Designing a minibinder against a beech ADP-ribosyl cyclase

The target is an ADP-ribosyl cyclase/cyclic ADP-ribose hydrolase from European beech (Fagus sylvatica), possibly a single domain of it.

Target sequence: MASTTIQNAPSSSSSPSSKPQPKYEVFLSFSGEDTRNTFTDHLYHALDEKRIITFKDNKDLKMENPISAEILDAIEKTRKAVIILSKNYASSTRCLEELVKIVECRKGGLKVLPIFYHVEPE

The site combines an exposed strand, running from target Leu113 to Glu120, with a helix bearing Phe39, His42, Leu43, Ala46, Leu47 and Lys50. Target Ile52, Arg79, Lys80, Val82 and Lys111 lie nearby.

Starting binder, 70 residues: DRMTISMYDEKSGISLLVVQEGDLLVIKKIHKGKEEIIIVTLDQFLDDLVSQLQNDDHEFVINQLMKKYQ

The predicted pose of the binder on its target:
């Protein structure tokens, strides 16, 4: 009886775990109208200085009202979401779409830190 | 104009109200009805906040910040 087929280990499409390794440590959700050149930029700079891989959508060249697939994919592949809840956050369709996706992904383990942001007259 | 930030840690029940006064942040910590004032620079606050965001620990960021500011 001939020896059975010696099969090399199957080509490894190694299955990732049920939660793939994140592409981003932090996703920043914010209203550019409220926070541009302010707290969000300072926070991003501090994150970058520690080499924390952070998604911050700054692409003015893409004037997107609906959330893009790129942004939805980024939220799915991030470890923590920081939400800057400012005056016009809830008036922005893009921000609300991000929020809906973040809340959905929280069920899958996404950690969420809300930061309530205000500017007051002095 | 004056920037303010508030944050709430549901597990510990600690609230922070952060008010920027020039180069300083005046942080009002509220826990179990008690208030405490903490003053740090913006840079120090951001560095500390970002350091807590690196942790995979399940403790909330605010609780860990408060341990720093004891």
């Amino acid at each position: 009886m001939a020896s059975t087929t010696i099969q090399n280990a199957p080509s490894s499409s190694s299955s990732p775990s049920s939660k793939p390794q994140p592409k981003y440590e932090v996703f920043l959700s914010f209203s550019g109208e409220d926070t541009r050149n302010t707290f969000t930029d300072h926070l991003y700079h501090a994150l970058d200085e520690k080499r924390i891989i952070t998604f911050k959508d700054n692409k003015d060249l893409k004037m997107e009202n609906p959330i893009s697939a790129e942004i939805l994919d980024a939220i799915e592949k991030t470890r923590k979401a920081v939400i800057i809840l400012s005056k016009n956050y809830a008036s922005s369709t893009r921000c609300l779409e991000e929020l809906v996706k973040i809340v959905e992904c929280r069920k899958g383990g996404l950690k969420v830190l809300p930061i309530f942001y205000h500017v007051e007259p002095e | 104009d004056r920037m303010t930030i508030s944050m709430y840690d549901e597990k510990s029940g600690i609230s922070l109200l952060v008010v920027q006064e020039g180069d300083l942040l005046v942080i009002k910590k509220i826990h179990k009805g008690k208030e405490e004032i903490i003053i740090v620079t913006l840079d120090q606050f951001l560095d500390d906040l970002v350091s807590q965001l690196q942790n995979d620990d399940h403790e909330f960021v605010i609780n860990q910040l408060m341990k720093k500011y004891q």

The binder pairs its first strand with the target's strand and rests its first helix against the target's helix. All structures here are predicted, and every binding outcome is computed from them rather than measured. Each mutant is built on the current lead, initially the starting design, and compared with it. Mutations always refer to the binder.

Mutant 1. D1F+F60M replaces Asp1, which touches target Val119, and Phe60, which has no lasting contact with the target. Predicted binding is weaker, and neither mutation is kept. Phe1 reaches target Pro121 as well as Val119, while Met60 remains out of contact, so the contacts do not explain the decline.

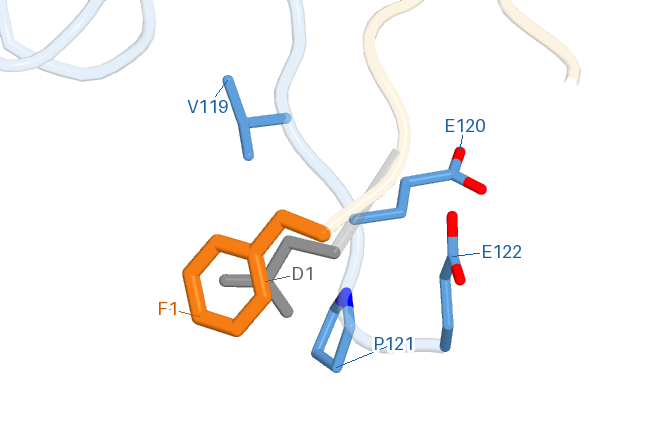
D1F is shown near target Val119, Glu120, Pro121 and Glu122, with the old side chain gray, the new one orange and target residues blue. Throughout, dashed lines are the polar contacts of just the one model drawn; the text follows the consensus of the predictions, so the two can differ.

Mutant 2. R2Y+L53N alters both the strand and the helix. Arg2 makes a backbone hydrogen bond with target Glu120 and touches Glu122, while Leu53 rests against target Val82 and hydrogen-bonds to Lys80 through its backbone. The mutant ranks far lower, with no reliable placement on the target. Polar asparagine may be a poor partner for hydrophobic Val82, although this pair cannot separate the two mutations.

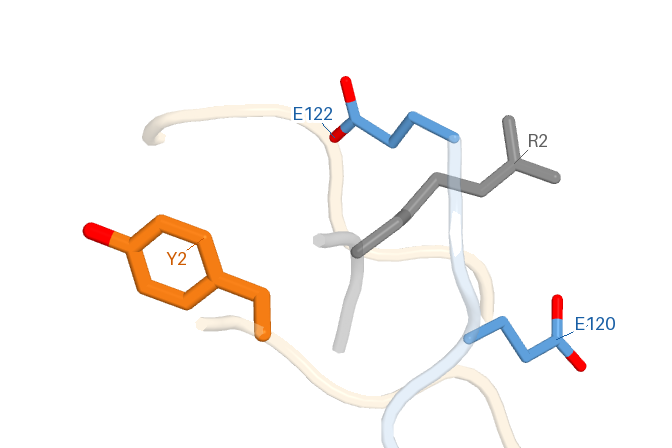
R2Y is overlaid on the earlier design's pose beside target Glu120 and Glu122.

Mutant 3. In S6Y+M7V+V50W, the residues replaced are Ser6, backbone-paired with target Phe116; Met7, lying against target Leu113 and Ile115; and Val50, nestled among target Ala46, Leu47 and Lys50. Computed binding goes down sharply, and the binding mode becomes uncertain. Tryptophan may be too bulky for the space between the helices, and valine may lack methionine's reach.

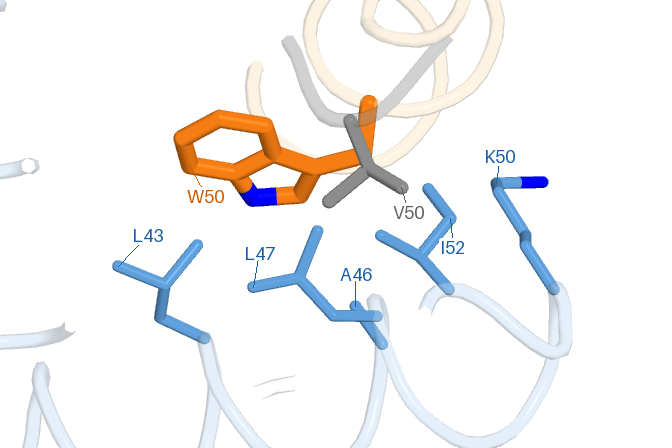
V50W is shown with target Leu43, Ala46, Leu47, Lys50 and Ile52.

Mutant 4. L46F+L53V changes two helix leucines: Leu46 meets target Phe39, His42 and Leu43, and Leu53 meets target Val82 and Lys80. The pair is predicted to destabilize the complex greatly, leaving no trustworthy pose to inspect. Both replacements are hydrophobic, which suggests that shape matters too. Phenylalanine is larger and more rigid than leucine, while valine is shorter and less suited to a helix.

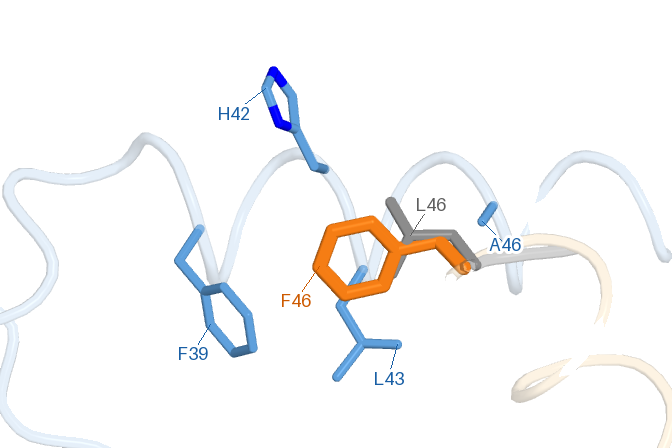
L46F is shown with target Phe39, His42, Leu43 and Ala46.

Mutant 5. D1E+L65F lengthens Asp1, beside target Val119, and enlarges Leu65, which sits in the second helix without a persistent target contact. It ranks about the same, so the starting design stays. Glu1 keeps both the charge and the Val119 contact, and Phe65 adds nothing to the interface.

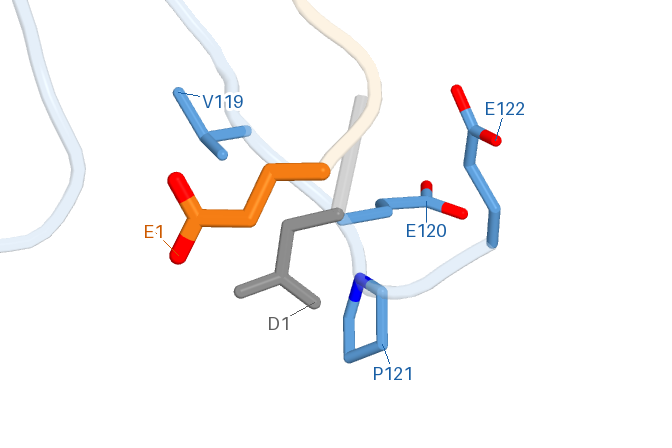
D1E is shown near target Val119, Glu120, Pro121 and Glu122.

Mutant 6. R2W+L53M returns to Arg2, next to target Glu120 and Glu122, and Leu53, next to target Val82 and Lys80. Predicted binding is much weaker, and the binder cannot be placed with confidence. All three mutants that replace Leu53 have now fared this way, hinting that leucine's branched shape is needed, though each carries a second mutation.

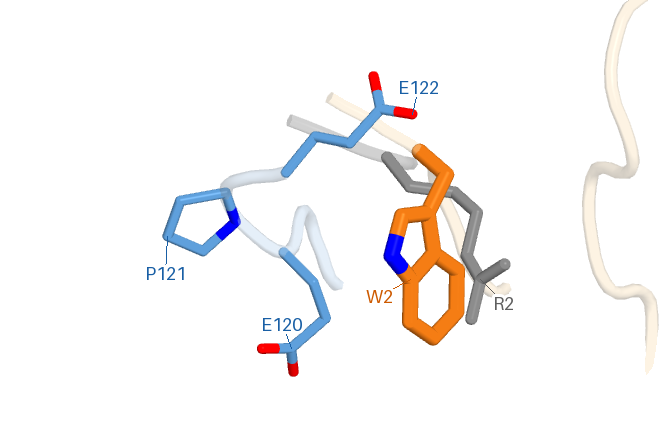
R2W is shown with target Glu120, Pro121 and Glu122.

Mutant 7. M7I+V61L changes two residues that touch target Leu113, with Met7 also touching Ile115. This mutant ranks worse. Leu61 keeps its contact and binder Asp1 gains a backbone hydrogen bond to target Glu122, but Ile7 reaches only Ile115. The longer, flexible methionine probably spans the two hydrophobic residues more easily.

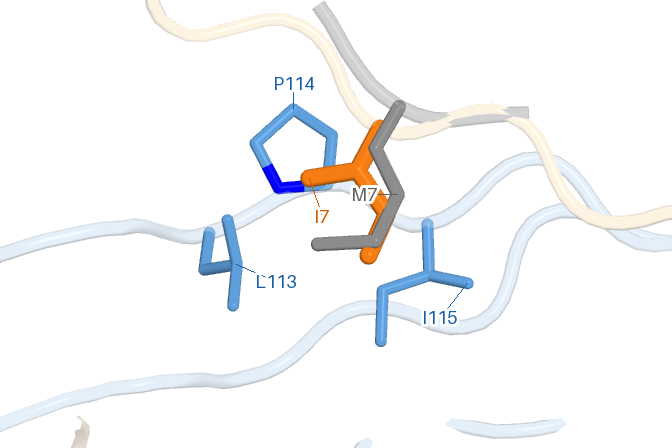
M7I is shown against target Leu113, Pro114 and Ile115.

Mutant 8. T4I+S6V replaces two small polar strand residues, whose backbones pair with target His118 and Phe116 respectively. Computed binding goes up, making this the current lead. Both pairings survive, Ile4 adds side-chain contact with His118 and Glu120, and binder His58 now touches target Lys111. Isoleucine and valine branch at the beta carbon and favor strands, so a steadier strand and the extra buried surface may both contribute.

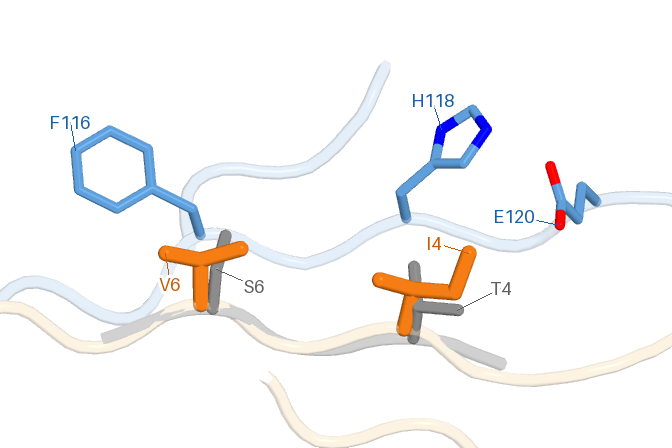
T4I+S6V is shown alongside target Phe116, His118 and Glu120.

Mutant 9. D1S+Q54I+H58D changes Asp1 beside target Val119, Gln54 against target Ile52, and His58 against target Lys111. It ranks higher, and all three mutations carry forward. Ile54 offers Ile52 a hydrophobic partner, and Asp58 puts a negative charge by Lys111. Ser1 only grazes target Val119, Glu120 and Glu122, and binder Arg2 loses its contact with Glu122. The better-matched chemistry at 54 and 58 is a plausible reason, but no single mutation is isolated.

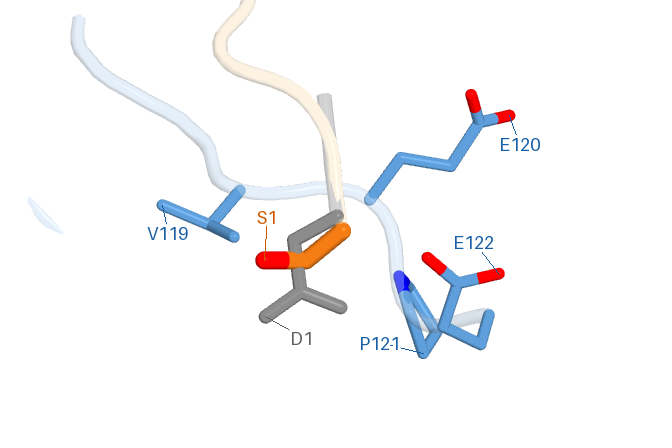
D1S is shown near target Val119, Glu120, Pro121 and Glu122.

Mutant 10. F45Y+L46K alters Phe45, which brushes target Phe39, and Leu46, which lies against target Phe39, His42 and Leu43. The mutant ranks far worse and yields no dependable pose. Burying a charged lysine in this largely hydrophobic patch is likely costly, and the added tyrosine hydroxyl may also play a part.

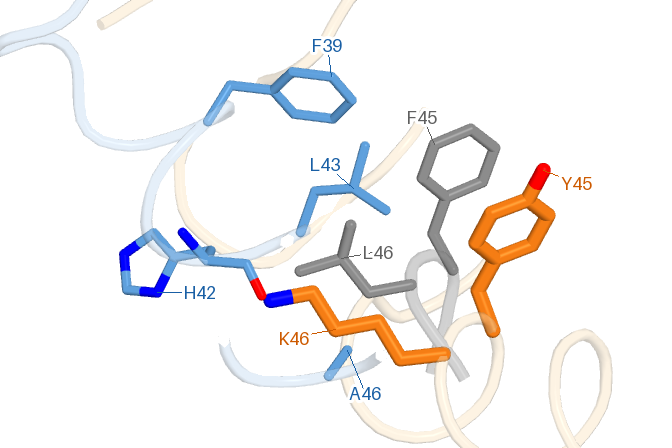
F45Y+L46K is overlaid on the earlier design's pose beside target Phe39, His42, Leu43 and Ala46.

Mutant 11. R2Y+N55E replaces Arg2, which now has a salt bridge to target Glu120 as well as its backbone bond, and Asn55, which makes a backbone hydrogen bond to target Lys80. Predicted binding is essentially unchanged, and the current lead stays. Both backbone bonds persist and Tyr2 still touches Glu120, although that salt bridge disappears, as does one between binder Asp56 and target Arg79. Tolerance of tyrosine here points toward L53N as the trouble in mutant 2, though the background differs.

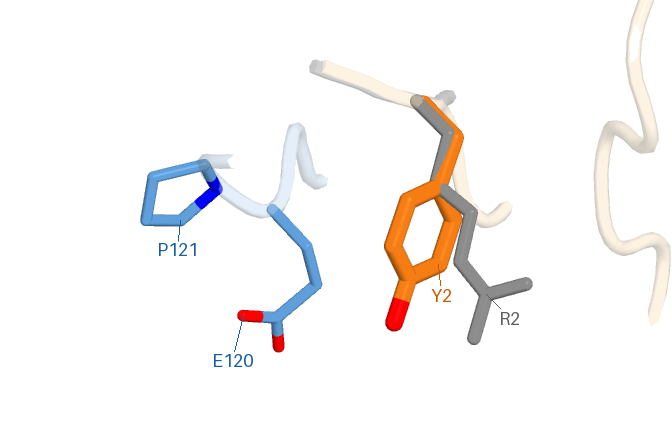
R2Y is shown with target Glu120 and Pro121.

Mutant 12. V6K+S51Q changes Val6, backbone-paired with target Phe116, and Ser51, in glancing contact with target Lys50. The pair is predicted to stabilize the complex and becomes the current lead. Lys6 and Gln51 make the same contacts as their predecessors, but binder Leu49 now meets target Leu43, and binder Gln52 gains a backbone hydrogen bond to target Lys80. The benefit may be indirect, perhaps because glutamine favors a helix more than serine does. Position 6 evidently need not be beta-branched.

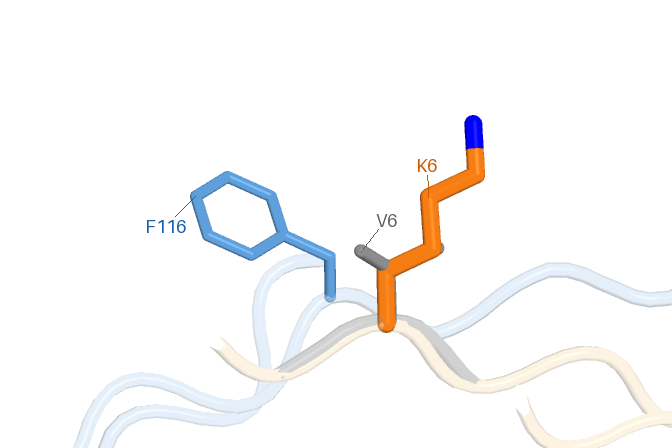
V6K is shown beside target Phe116.

Mutant 13. I54Q+I62L restores glutamine at the position facing target Ile52 and swaps Ile62, which has no regular target contact. Computed binding goes down. Gln54 still touches Ile52 and Leu62 stays off the interface, so the likeliest cost is trading a hydrophobic partner for a polar one.

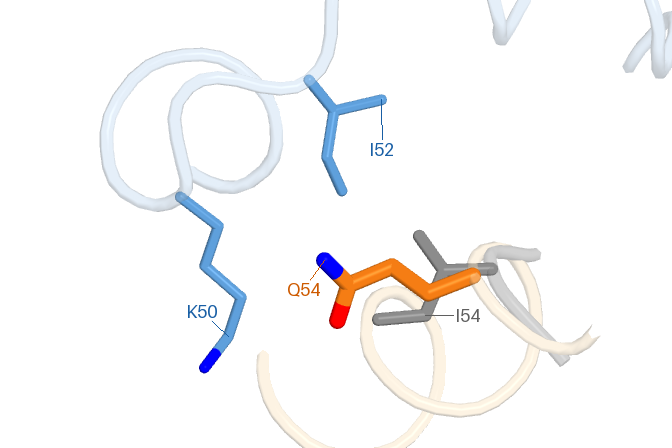
I54Q is shown with target Lys50 and Ile52.

Mutant 14. I54Q+V61D again replaces Ile54 against target Ile52, together with Val61, which by now has no consistent target contact. It ranks lower than the current lead. Gln54 keeps touching Ile52 and Asp61 stays clear, but binder Leu49 loses target Leu43, and binder Asp58 loses a salt bridge to target Lys111. Binder Asp56 also approaches the like-charged target Glu25. Two declines sharing I54Q strengthen the case for isoleucine.

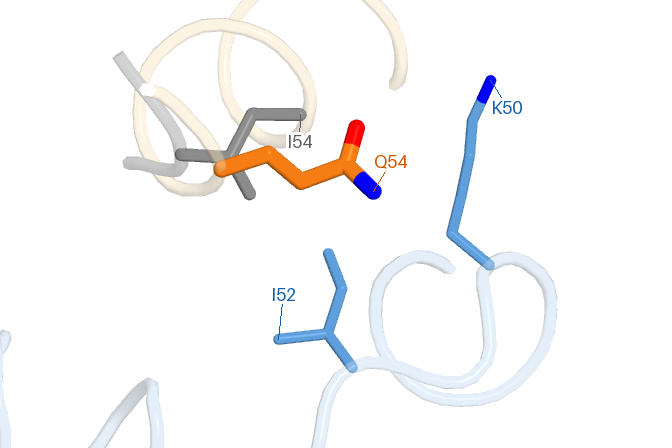
I54Q is shown in this mutant next to target Lys50 and Ile52.

Mutant 15. Q52E+V61D puts acids in place of Gln52, which has a backbone hydrogen bond to target Lys80, and the noncontacting Val61. Computed binding holds about level, and neither mutation is adopted. Glu52 only skims Lys80 and Asp61 stays clear, while binder Ile5, Leu42 and Leu49 lose contact with target Tyr117, His42 and Leu43 respectively. The contacts do not explain why these losses cost so little, but the result suggests V61D was not the main problem in mutant 14.

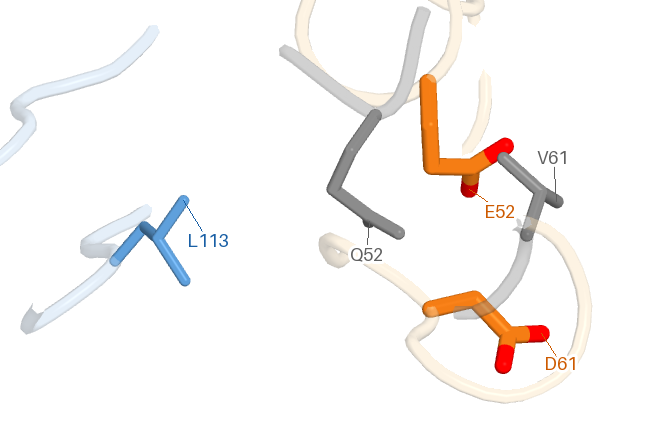
Q52E+V61D is shown with target Leu113.

Mutant 16. E36T+V61D+Q64E changes three residues, none of which stays in touch with the target. Predicted binding is weaker. The replacements remain off the interface, and binder Asp57 gains a salt bridge to target Arg79. However, the links from binder Leu49, Gln52 and Asp58 to target Leu43, Lys80 and Lys111 respectively all disappear. Remote mutations may be shifting how the binder folds or sits.

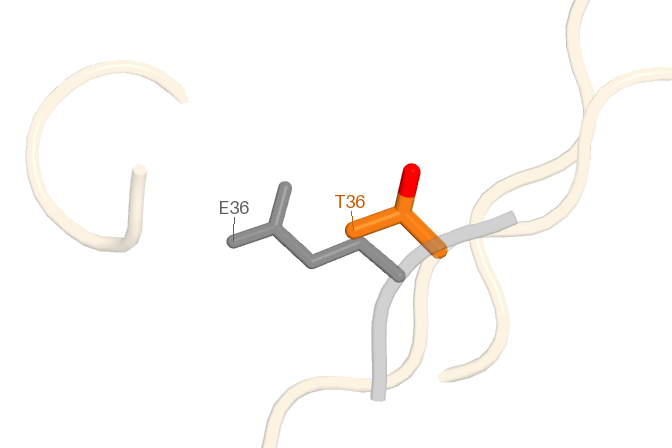
E36T is shown with no target residue close enough to draw.

Mutant 17. D47E+V50K alters binder Asp47, salt-bridged to target Lys50, and binder Val50, tucked against target Ala46, Leu47 and Lys50. It ranks far lower, with no convincing bound arrangement. Glutamate preserves the charge, so suspicion falls on the new lysine, which would put a long, positive side chain into a snug hydrophobic spot beside the target's own lysine.

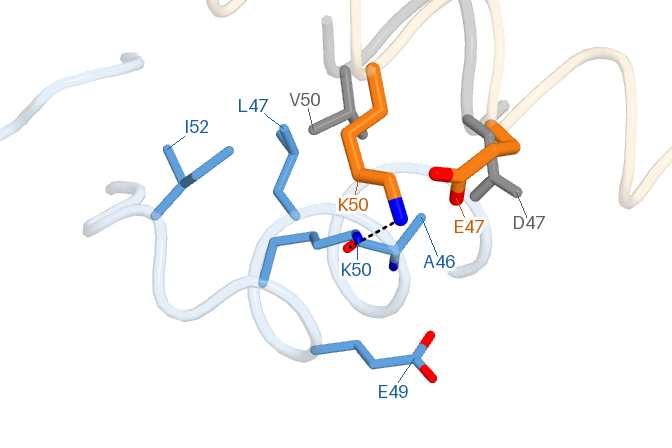
D47E+V50K is shown with target Ala46, Leu47, Glu49, Lys50 and Ile52.

The best design overall is mutant 12, which carries D1S+T4I+S6K+S51Q+Q54I+H58D relative to the start. It ranks far better than the starting design, and its interface is predicted with confidence.

Final binder: SRMIIKMYDEKSGISLLVVQEGDLLVIKKIHKGKEEIIIVTLDQFLDDLVQQLINDDDEFVINQLMKKYQ

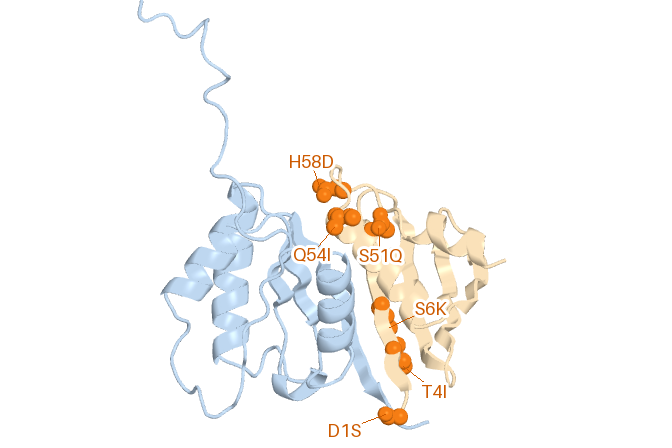
The whole final complex is shown with the target pale blue, the binder pale orange and side chains that differ from the start as orange spheres.

Against this target, the predictions favor a strand whose backbone at binder positions 2, 4 and 6 pairs with target Glu120, His118 and Phe116. Side chains at 2 and 6 have some freedom, while isoleucine at 4 adds contact. On the strand's other face, hydrophobic Met3, Ile5 and the long Met7 cover target Phe39, Tyr117, Ile115 and Leu113.

On the binder's helix, the predictions favor closely fitted hydrophobic residues: Leu46 against target His42 and Leu43, a small Val50 against target Ala46 and Leu47, Leu53 against target Leu47, Val82 and Leu113, and Ile54 against target Ile52. Binder Phe45 and Leu49 add cover over target Phe39. At the edges, acids at binder positions 47 and 58 complement target Lys50 and Lys111, and backbone hydrogen bonds from 52, 53 and 55 engage target Lys80.

The changes to avoid appear to be charge or extra bulk at binder positions 46 and 50, replacement of Leu53, a shorter side chain at 7 and a return to glutamine at 54. Because every mutant combines mutations, each of these predicted preferences remains an inference.